Engineer: The target is a polyketide cyclase from Streptomyces purpureus, possibly just one domain of it, and the binder is a 69-residue minibinder.

Target sequence: MWEYERTEDVEVSRAVVWPWYSQVGLWARWDDEVHEVELDGPFAEGVAGRLTLKGQEPVPFRLTDVEEGVCFTTRTPVPGAELRFAHRLTDLPGGGTRITHQAAIEGLGAAGLVPVLAPSIEAGLPMALRSLARTVAHEGTAGSPDVKD

Starting binder: MSERARRIRRLVERVYEYLKENGKEEEADELADFFERFEEYLDDPEYFDEFKEEIIRLMAKFLRPALRI

Folding the sequences together gives this model.
């Protein structure tokens, strides 16, 4: 099974980071490819949404493995398989947070899609993760009103 | 027909059906036209690697909207 994972460590707590996931309108502020995100309900297990990248049509996803302040996963249909992006926050000694993003392709058609999808994911995931890390470190350090929710 | 040729045909068919099901008719037609032009050369070692590189590039282009978050 193909999996691709990266981490970034930040000096702010999980409580500071989590709103940047759970408030999906903020995704565009840390992922520069994102134009718009819609959810059909609260940020919770099983809720469906649509992600629209700049210049693209909306793509459906559903949320799974949602645990407040800890983790969530988006799942998106792809040809004969499912693309999974998992996000996890873990505490570091001293009060900081390790942010982990992982991509995987699951299903019977997954192996054939790896050479098609992996190069773009491997280019994009680290950049988006680094941008998130910089964003939360700057906004949390500056007392950003976005983290009061 | 070689096993590698059968694998790429199946992959292209799955991507084609996905594009059709998701309203991406123009992309699906472009993929089908590209594959049709080269289908008879899938068992030719001189063309296979180049064809594979190009068809993968085309499929990656059309599936790009699914690659984030």
């Amino acid at each position: 099974m193909w999996e691709y994972e990266r981490t970034e460590d930040v000096e702010v707590s999980r409580a500071v980071v989590w709103p940047w996931y759970s408030q999906v309108g903020l995704w565009a502020r840390w992922d520069d490819e994102v134009h718009e995100v819609e959810l059909d309900g609260p940020f919770a297990e099983g809720v469906a949404g649509r992600l629209t990248l700049k210049g693209q049509e909306p793509v459906p996803f559903r949320l799974t493995d949602v645990e407040e302040g800890v983790c969530f996963t988006t799942r998106t249909p792809v040809p004969g398989a499912e693309l999974r992006f998992a996000h996890r926050l873990t505490d570091l000694p001293g009060g900081g947070t390790r942010i982990t993003h992982q991509a995987a392709i699951e299903g019977l058609g997954a192996a054939g899609l790896v050479p098609v999808l992996a190069p773009s994911i491997e280019a994009g995931l680290p950049m988006a993760l680094r941008s998130l890390a910089r964003t939360v470190a700057h906004e949390g350090t500056a007392g950003s009103p976005d983290v009061k929710d | 027909m070689s096993e590698r040729a059968r694998r790429i045909r199946r992959l292209v068919e799955r991507v084609y059906e996905y594009l059709k099901e998701n309203g991406k008719e123009e992309e699906a037609d472009e993929l089908a036209d590209f594959f049709e032009r080269f289908e008879e050369y899938l068992d030719d070692p001189e063309y296979f690697d180049e064809f594979k590189e190009e068809i993968i590039r085309l499929m990656a282009k059309f599936l790009r909207p699914a690659l984030r978050i």

What is the site like?

Analyst: It combines nonpolar helix and strand residues of the target, such as Val78, Val116 and Leu117, with loops carrying Pro79 and the acidic Asp31, Glu33 and Glu57. The binder approaches with its first and third helices and its tail. All structures and binding effects here are computed, with no experimental measurement behind them.

Engineer: Take the start as the template, meaning the best design so far, and try L11Y+L63I+I69S. Binder Leu11 touches target Gly112 and Leu113, Leu63 touches target Pro79 and Leu117, and Ile69 meets target Trp27, Trp30, Asp31 and Thr74. Is the variant a stronger binder or a weaker one?

Analyst: A much weaker one, by prediction. No reliable pose emerges, so the contacts cannot show which substitution is responsible.

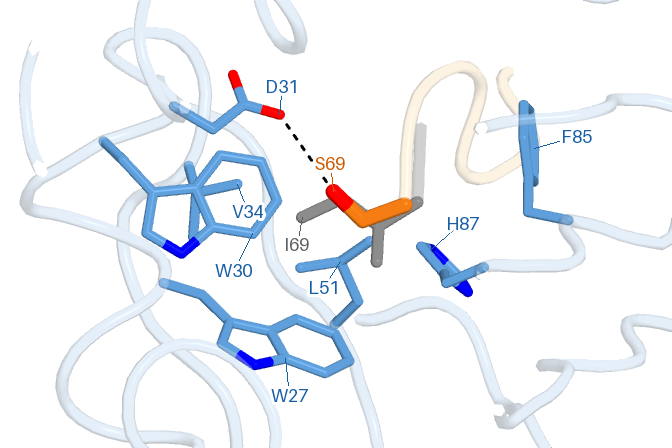
I69S near target Trp27, Trp30 and Asp31, with the old side chain gray, the new one orange and target residues blue. In every panel, a dashed line is a polar contact in that particular model; some don't hold up in repeat predictions, and the text doesn't count them.

Engineer: Next is Y18I+I69L, again changing the tail. Tyr18, in the binder's first helix, lies against target Val78 and Pro79 and hydrogen-bonds to the Pro77 backbone. How does the interaction change?

Analyst: The predicted interaction is greatly diminished. Leu69 keeps the old partners and adds target Leu51, while Ile18 touches target Pro79 and Leu113 but cannot make the side-chain hydrogen bond. That loss is a plausible cause.

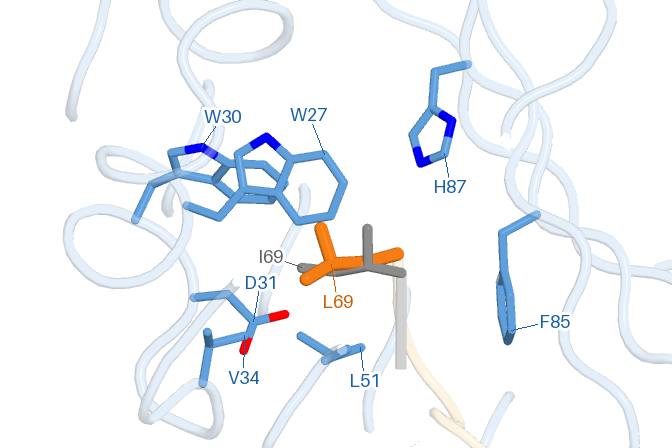
I69L beside target Trp27, Trp30, Asp31 and Leu51.

Engineer: Y18W+K24M replaces the same tyrosine, plus a binder loop lysine with no steady target contact. Does it push affinity up or down?

Analyst: Up, in the model, and this becomes the template. Trp18 keeps the tyrosine's contacts, hydrogen bond included, and reaches target Val59, while Met24 meets target Glu57. The indole probably helps by offering more surface while still donating a hydrogen bond, though either substitution could contribute.

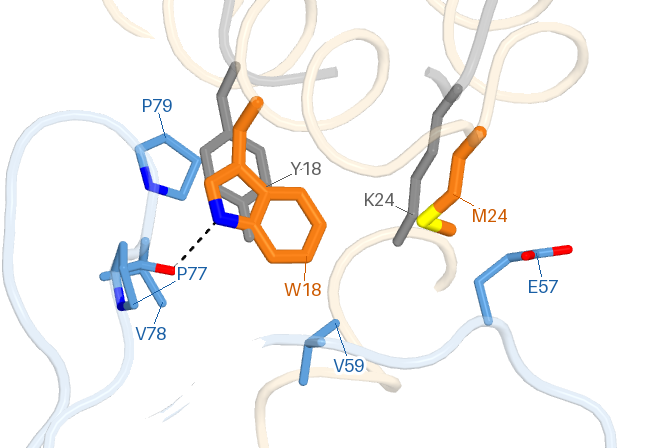
Y18W+K24M with target Glu57, Val59, Pro77, Val78 and Pro79.

Engineer: In A66N+R68K, binder Ala66, in the third helix, only grazes a patch around target Thr76, Val78 and Leu83. Binder Arg68 forms a salt bridge with target Asp31 and touches Glu33, Leu53 and Gly124. Is affinity lost or gained?

Analyst: Predicted affinity is lost. Asn66 touches target Thr76, and Lys68 turns to target Leu51 and Phe85, without the salt bridge. Binder Trp18 also loses its hydrogen bond. Polar groups may sit poorly against these largely nonpolar strands.

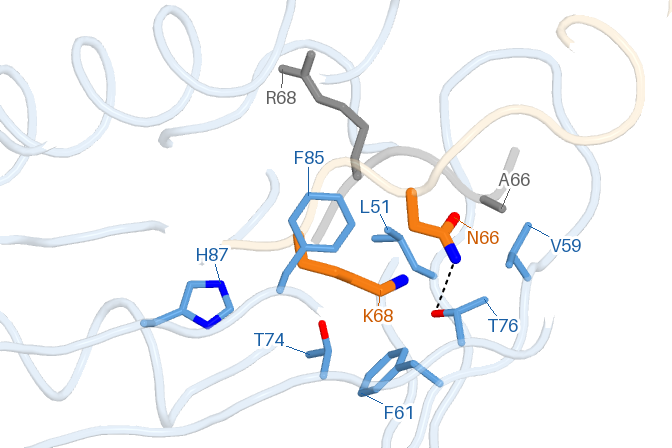
A66N+R68K near target Leu51, Thr76 and Phe85.

Engineer: L11A+L67I changes binder Leu11, on target Gly112 and Leu113, and binder Leu67, on target Leu117 and Ile121. Stronger or weaker?

Analyst: Far weaker, as modelled. Ala11 has no steady contact, and Ile67 retains only target Leu117. Thinner packing along the target's helices is a likely reason.

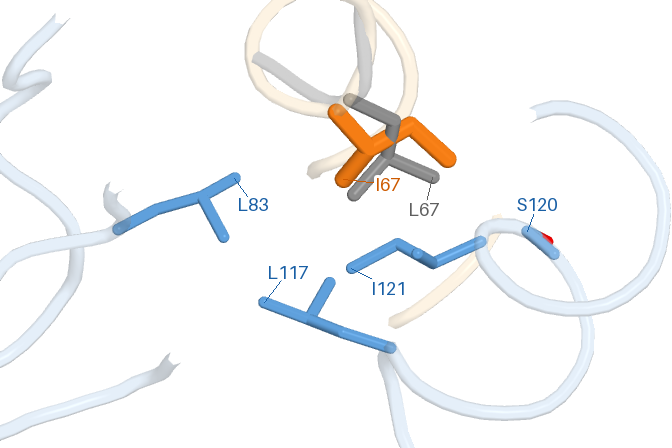
L67I with target Leu83, Leu117, Ser120 and Ile121.

Engineer: M59I+L67Y+R68W replaces that Leu67, the salt-bridging Arg68, and binder Met59, which rests on target Val116. What happens to the interaction?

Analyst: It is predicted to diminish. Ile59 still meets target Val116, Tyr67 meets Phe85 and Ile121, and Trp68 meets Glu33, Leu53 and Ser120. The rings apparently fail to compensate for losing the salt bridge and binder Trp18's hydrogen bond.

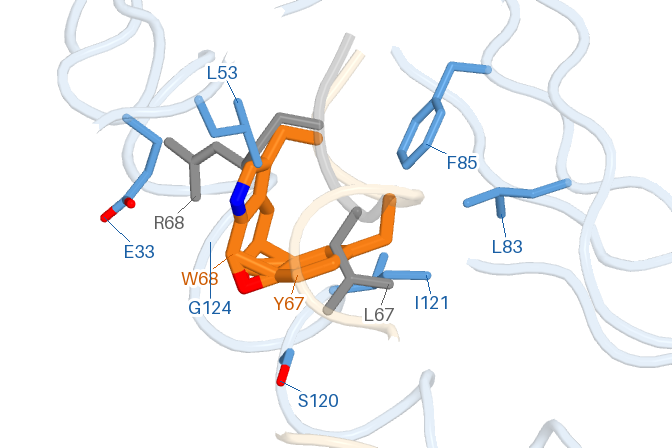
L67Y+R68W near target Glu33, Leu53, Phe85, Ser120 and Ile121.

Engineer: A60S+L67F alters Leu67 again, along with binder Ala60, which sits on target Val116. Does affinity move up or down?

Analyst: Down, computationally. Ser60 hydrogen-bonds to the target Val116 backbone, and Phe67 adds target Leu83 to the leucine's partners. These added contacts don't explain the decline.

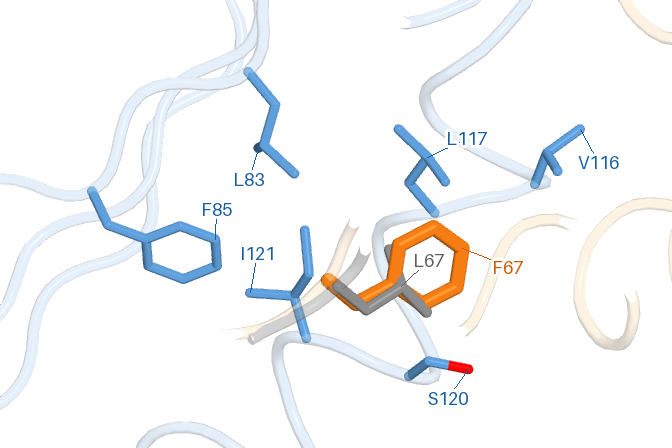
L67F among target Leu83, Leu117 and Ile121.

Engineer: L63I+A66V changes binder Leu63, against target Pro79 and Leu117, and the lightly engaged Ala66. A loss or a gain?

Analyst: A large predicted loss. Ile63 keeps both partners and Val66 touches target Val59, but binder Trp18 loses Val59, Met24 loses target Glu57, and Arg64 loses its salt bridge to target Glu33. Branching close to the backbone may shift how the helix sits.

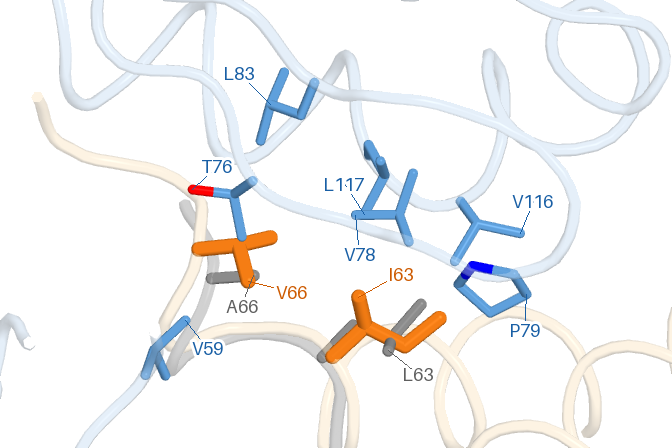
L63I+A66V with target Val59, Val78, Pro79 and Leu117.

Engineer: L63I+R68F pairs that Leu63 substitution with replacing the arginine bridged to target Asp31. Is this binder stronger or weaker?

Analyst: Much weaker, the prediction says. Ile63 adds target Val78, while Phe68 moves to target Leu51 and Thr76 and cannot form a salt bridge. Binder Trp18 and Met24 lose the same partners as before, casting suspicion on the shared L63I.

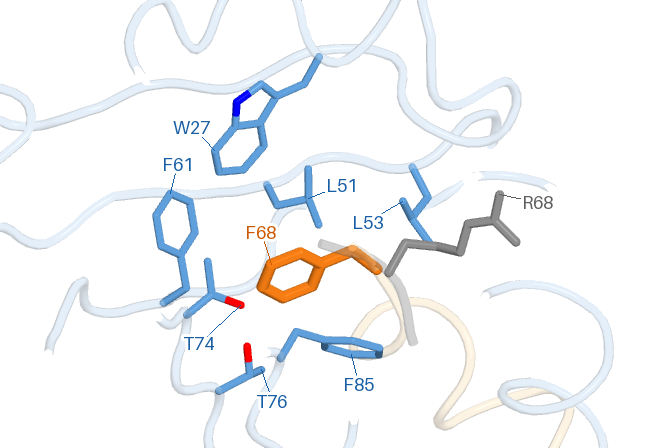
R68F near target Leu51, Thr76 and Phe85.

Engineer: Consider L11F+L67F+I69E. Both binder leucines lie on the target's helices. In this template, Ile69 touches target Trp27, Leu51 and Thr74, and its backbone hydrogen-bonds to His87. How is the interaction altered?

Analyst: It is sharply diminished in the prediction, with no dependable pose. Crowding by the rings or an acid near target Asp31 could be responsible, but that is conjecture.

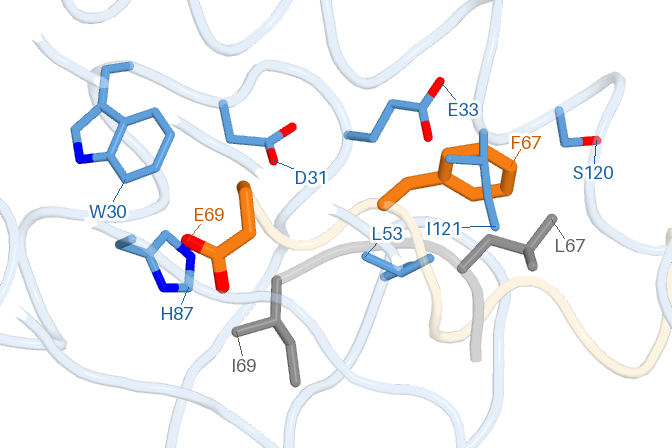
L67F+I69E near target Trp30, Asp31, His87 and Ile121.

Engineer: In V15A+R64K, binder Val15 touches target Pro79, and binder Arg64 pairs with target Glu33 and touches Gln56. Is affinity pushed up or down?

Analyst: Neither direction, it seems: predicted binding is about the same, and the template stays. Ala15 still reaches target Pro79, and Lys64 keeps target Gln56 without the salt bridge, suggesting that bridge is dispensable.

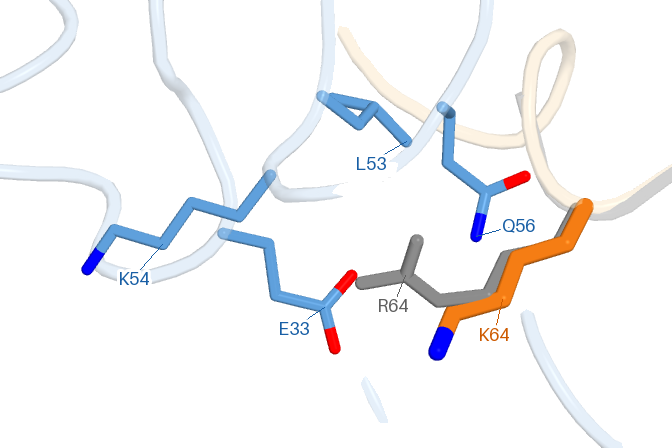
R64K beside target Glu33 and Gln56.

Engineer: A60G+L63A+R68K shortens the binder side chains on target Val116, on Pro79 and Leu117, and on Asp31. Does the variant lose or gain affinity?

Analyst: It is expected to lose a great deal. Gly60 only brushes the target, and Ala63 touches target Val78 and Leu117 but not Pro79. Lys68 here bridges both target Asp31 and Glu33, so reduced nonpolar packing and glycine's flexibility are likelier causes than charge pairing.

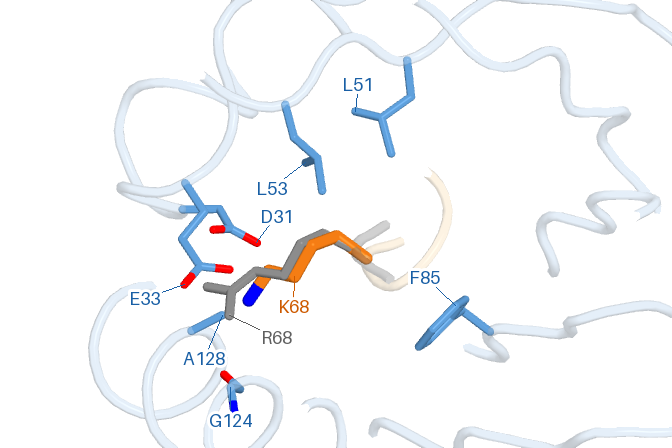
R68K near target Asp31, Glu33, Leu53 and Gly124.

Engineer: R14I+P65Q replaces binder Arg14, on target Pro79, and binder Pro65, on target Gln56. Stronger or weaker?

Analyst: Far weaker, by computation. Both contacts survive and Gln65 adds target Val59, but binder Trp18 loses Val59 and its hydrogen bond. The proline may help shape the third helix, though this step doesn't isolate it.

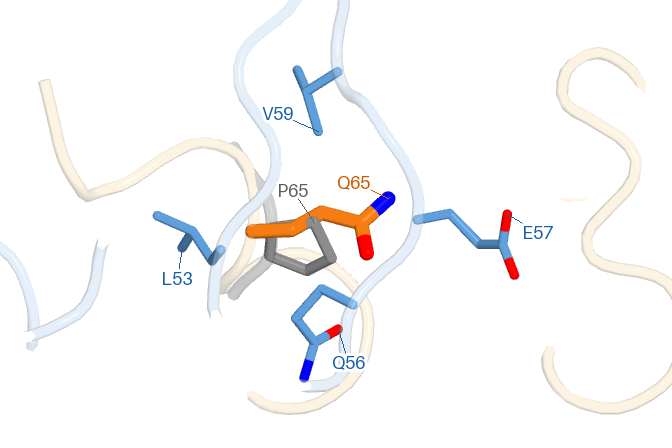
P65Q with target Gln56 and Val59.

Engineer: V15E+A66H changes binder Val15, on target Pro79, and Ala66, just short of the target's strands. What is the effect on the interaction?

Analyst: The modelled interaction is greatly diminished, and no pose is trustworthy. A charge and a bulky polar ring may both be awkward against mostly nonpolar surface.

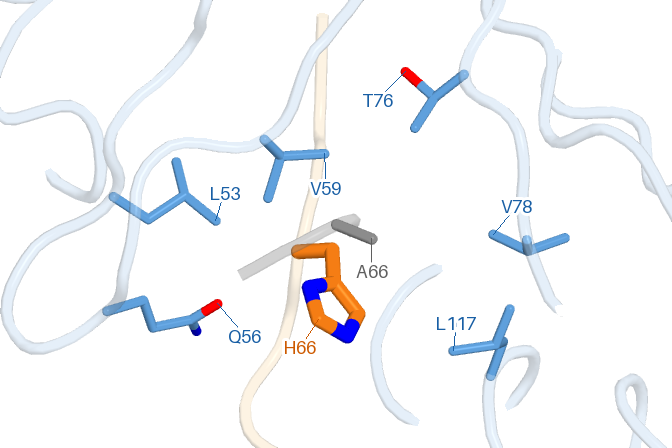
A66H near target Val59, Thr76, Val78 and Leu117.

Engineer: V15I+L63N replaces binder Val15 and Leu63, which share target Pro79 as a partner. Up or down?

Analyst: Steeply down, in the prediction, with no convincing pose. An amide facing target Pro79 and Leu117 would probably shed water without finding hydrogen bonds, although Ile15 may also matter.

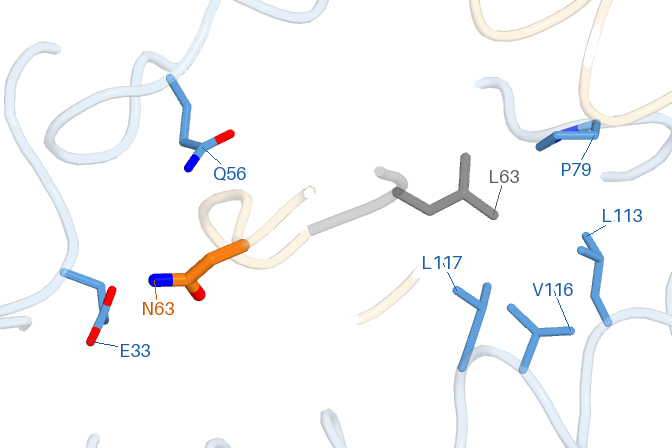
L63N, laid onto the template's pose, near target Pro79, Val116 and Leu117.

Engineer: In N22Y+E27R, binder Asn22 skims target residues Glu57 to Pro60, while Glu27, in the binder's second helix, has no steady contact. Is affinity lost or gained?

Analyst: Predicted affinity is gained, making this the template. Tyr22 lies against target Pro60 and Pro77, and binder Trp18 now packs against Pro77 too. Arg27 hydrogen-bonds to target Gln56 and forms a salt bridge with Glu57. Aromatic rings suit prolines, and the charge reversal complements the acid, so both may help.

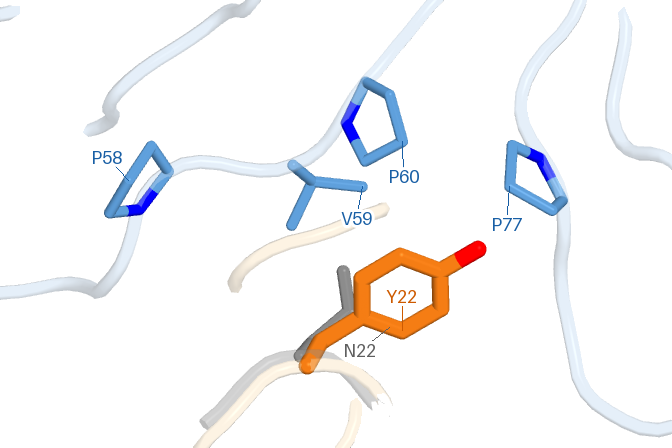
N22Y beside target Pro60 and Pro77.

Engineer: Now S2T+A66V+I69A. Binder Ser2 has no steady contact, and Ala66 still only grazes the strands. Ile69 currently touches target Trp27, Trp30, Asp31 and Val34, with a backbone hydrogen bond to Thr74. A stronger binder or a weaker one?

Analyst: A stronger one, as predicted, and it becomes the template. Thr2 remains uninvolved, while Val66 settles against target Thr76, Val78, Leu83 and Leu117. Ala69 touches target Thr74, its backbone bonding to His87, and binder Leu67 shifts from target Leu117 and Ile121 to Ser120. Valine plausibly fills space that alanine left empty. Since it fared poorly alongside L63I, its value may depend on its neighbours.

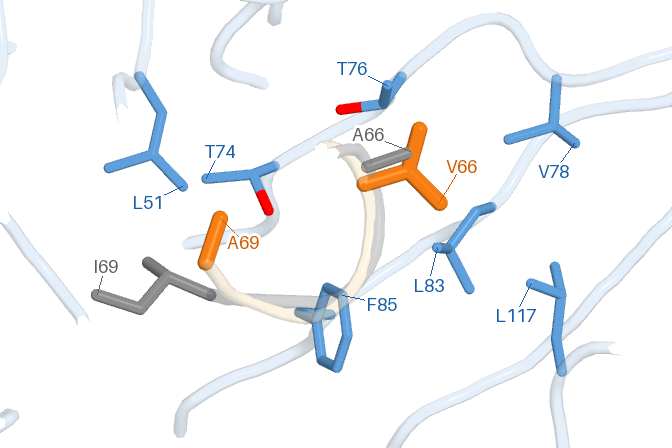
A66V+I69A with target Thr74, Thr76, Val78, Leu83 and Leu117.

Engineer: W18V+R27W replaces binder Trp18, which covers target Val59 and Pro77 to Pro79, and binder Arg27, which holds target Gln56 and Glu57. How does the interaction respond?

Analyst: It is predicted to diminish greatly, leaving no credible pose. Valine offers neither the ring nor its hydrogen bond, and tryptophan lacks arginine's charge, so either loss could be responsible.

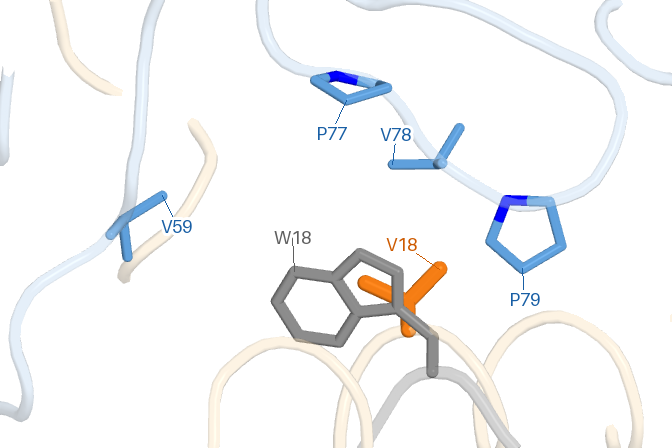
W18V with target Val59, Pro77, Val78 and Pro79.

Engineer: Which design is best overall?

Analyst: The one carrying S2T+Y18W+N22Y+K24M+E27R+A66V+I69A. It is predicted to bind far better than the start, with a confidently modelled interface.

Its sequence: MTERARRIRRLVERVYEWLKEYGMEERADELADFFERFEEYLDDPEYFDEFKEEIIRLMAKFLRPVLRA

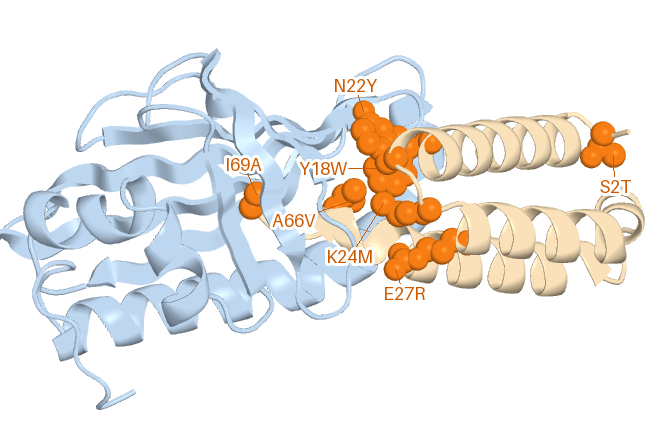
The whole final complex, with the target pale blue, the binder pale orange and side chains that differ from the start as orange spheres.

Engineer: What does this target want from a binder?

Analyst: The predictions favor aromatics against the target's prolines: binder Trp18, donating a hydrogen bond to the target Pro77 backbone, and Tyr22 beside it. They favor nonpolar packing from binder Leu11, Ile56, Met59, Ala60 and Leu63 along the target stretch from Gly112 to Leu117, with Val66 against the strands and Leu67 retained. Binder Arg27 and Arg68 suit target Glu57 and Asp31. Binder positions 15 and 64 tolerate alanine and lysine, and alanine suffices at 69.

They disfavor replacing binder Leu11, Leu63, Pro65 or Leu67, putting aliphatic residues at 18 or polar ones at 66, and trading Arg68 for a ring. Every step combines substitutions, so these preferences remain inferences.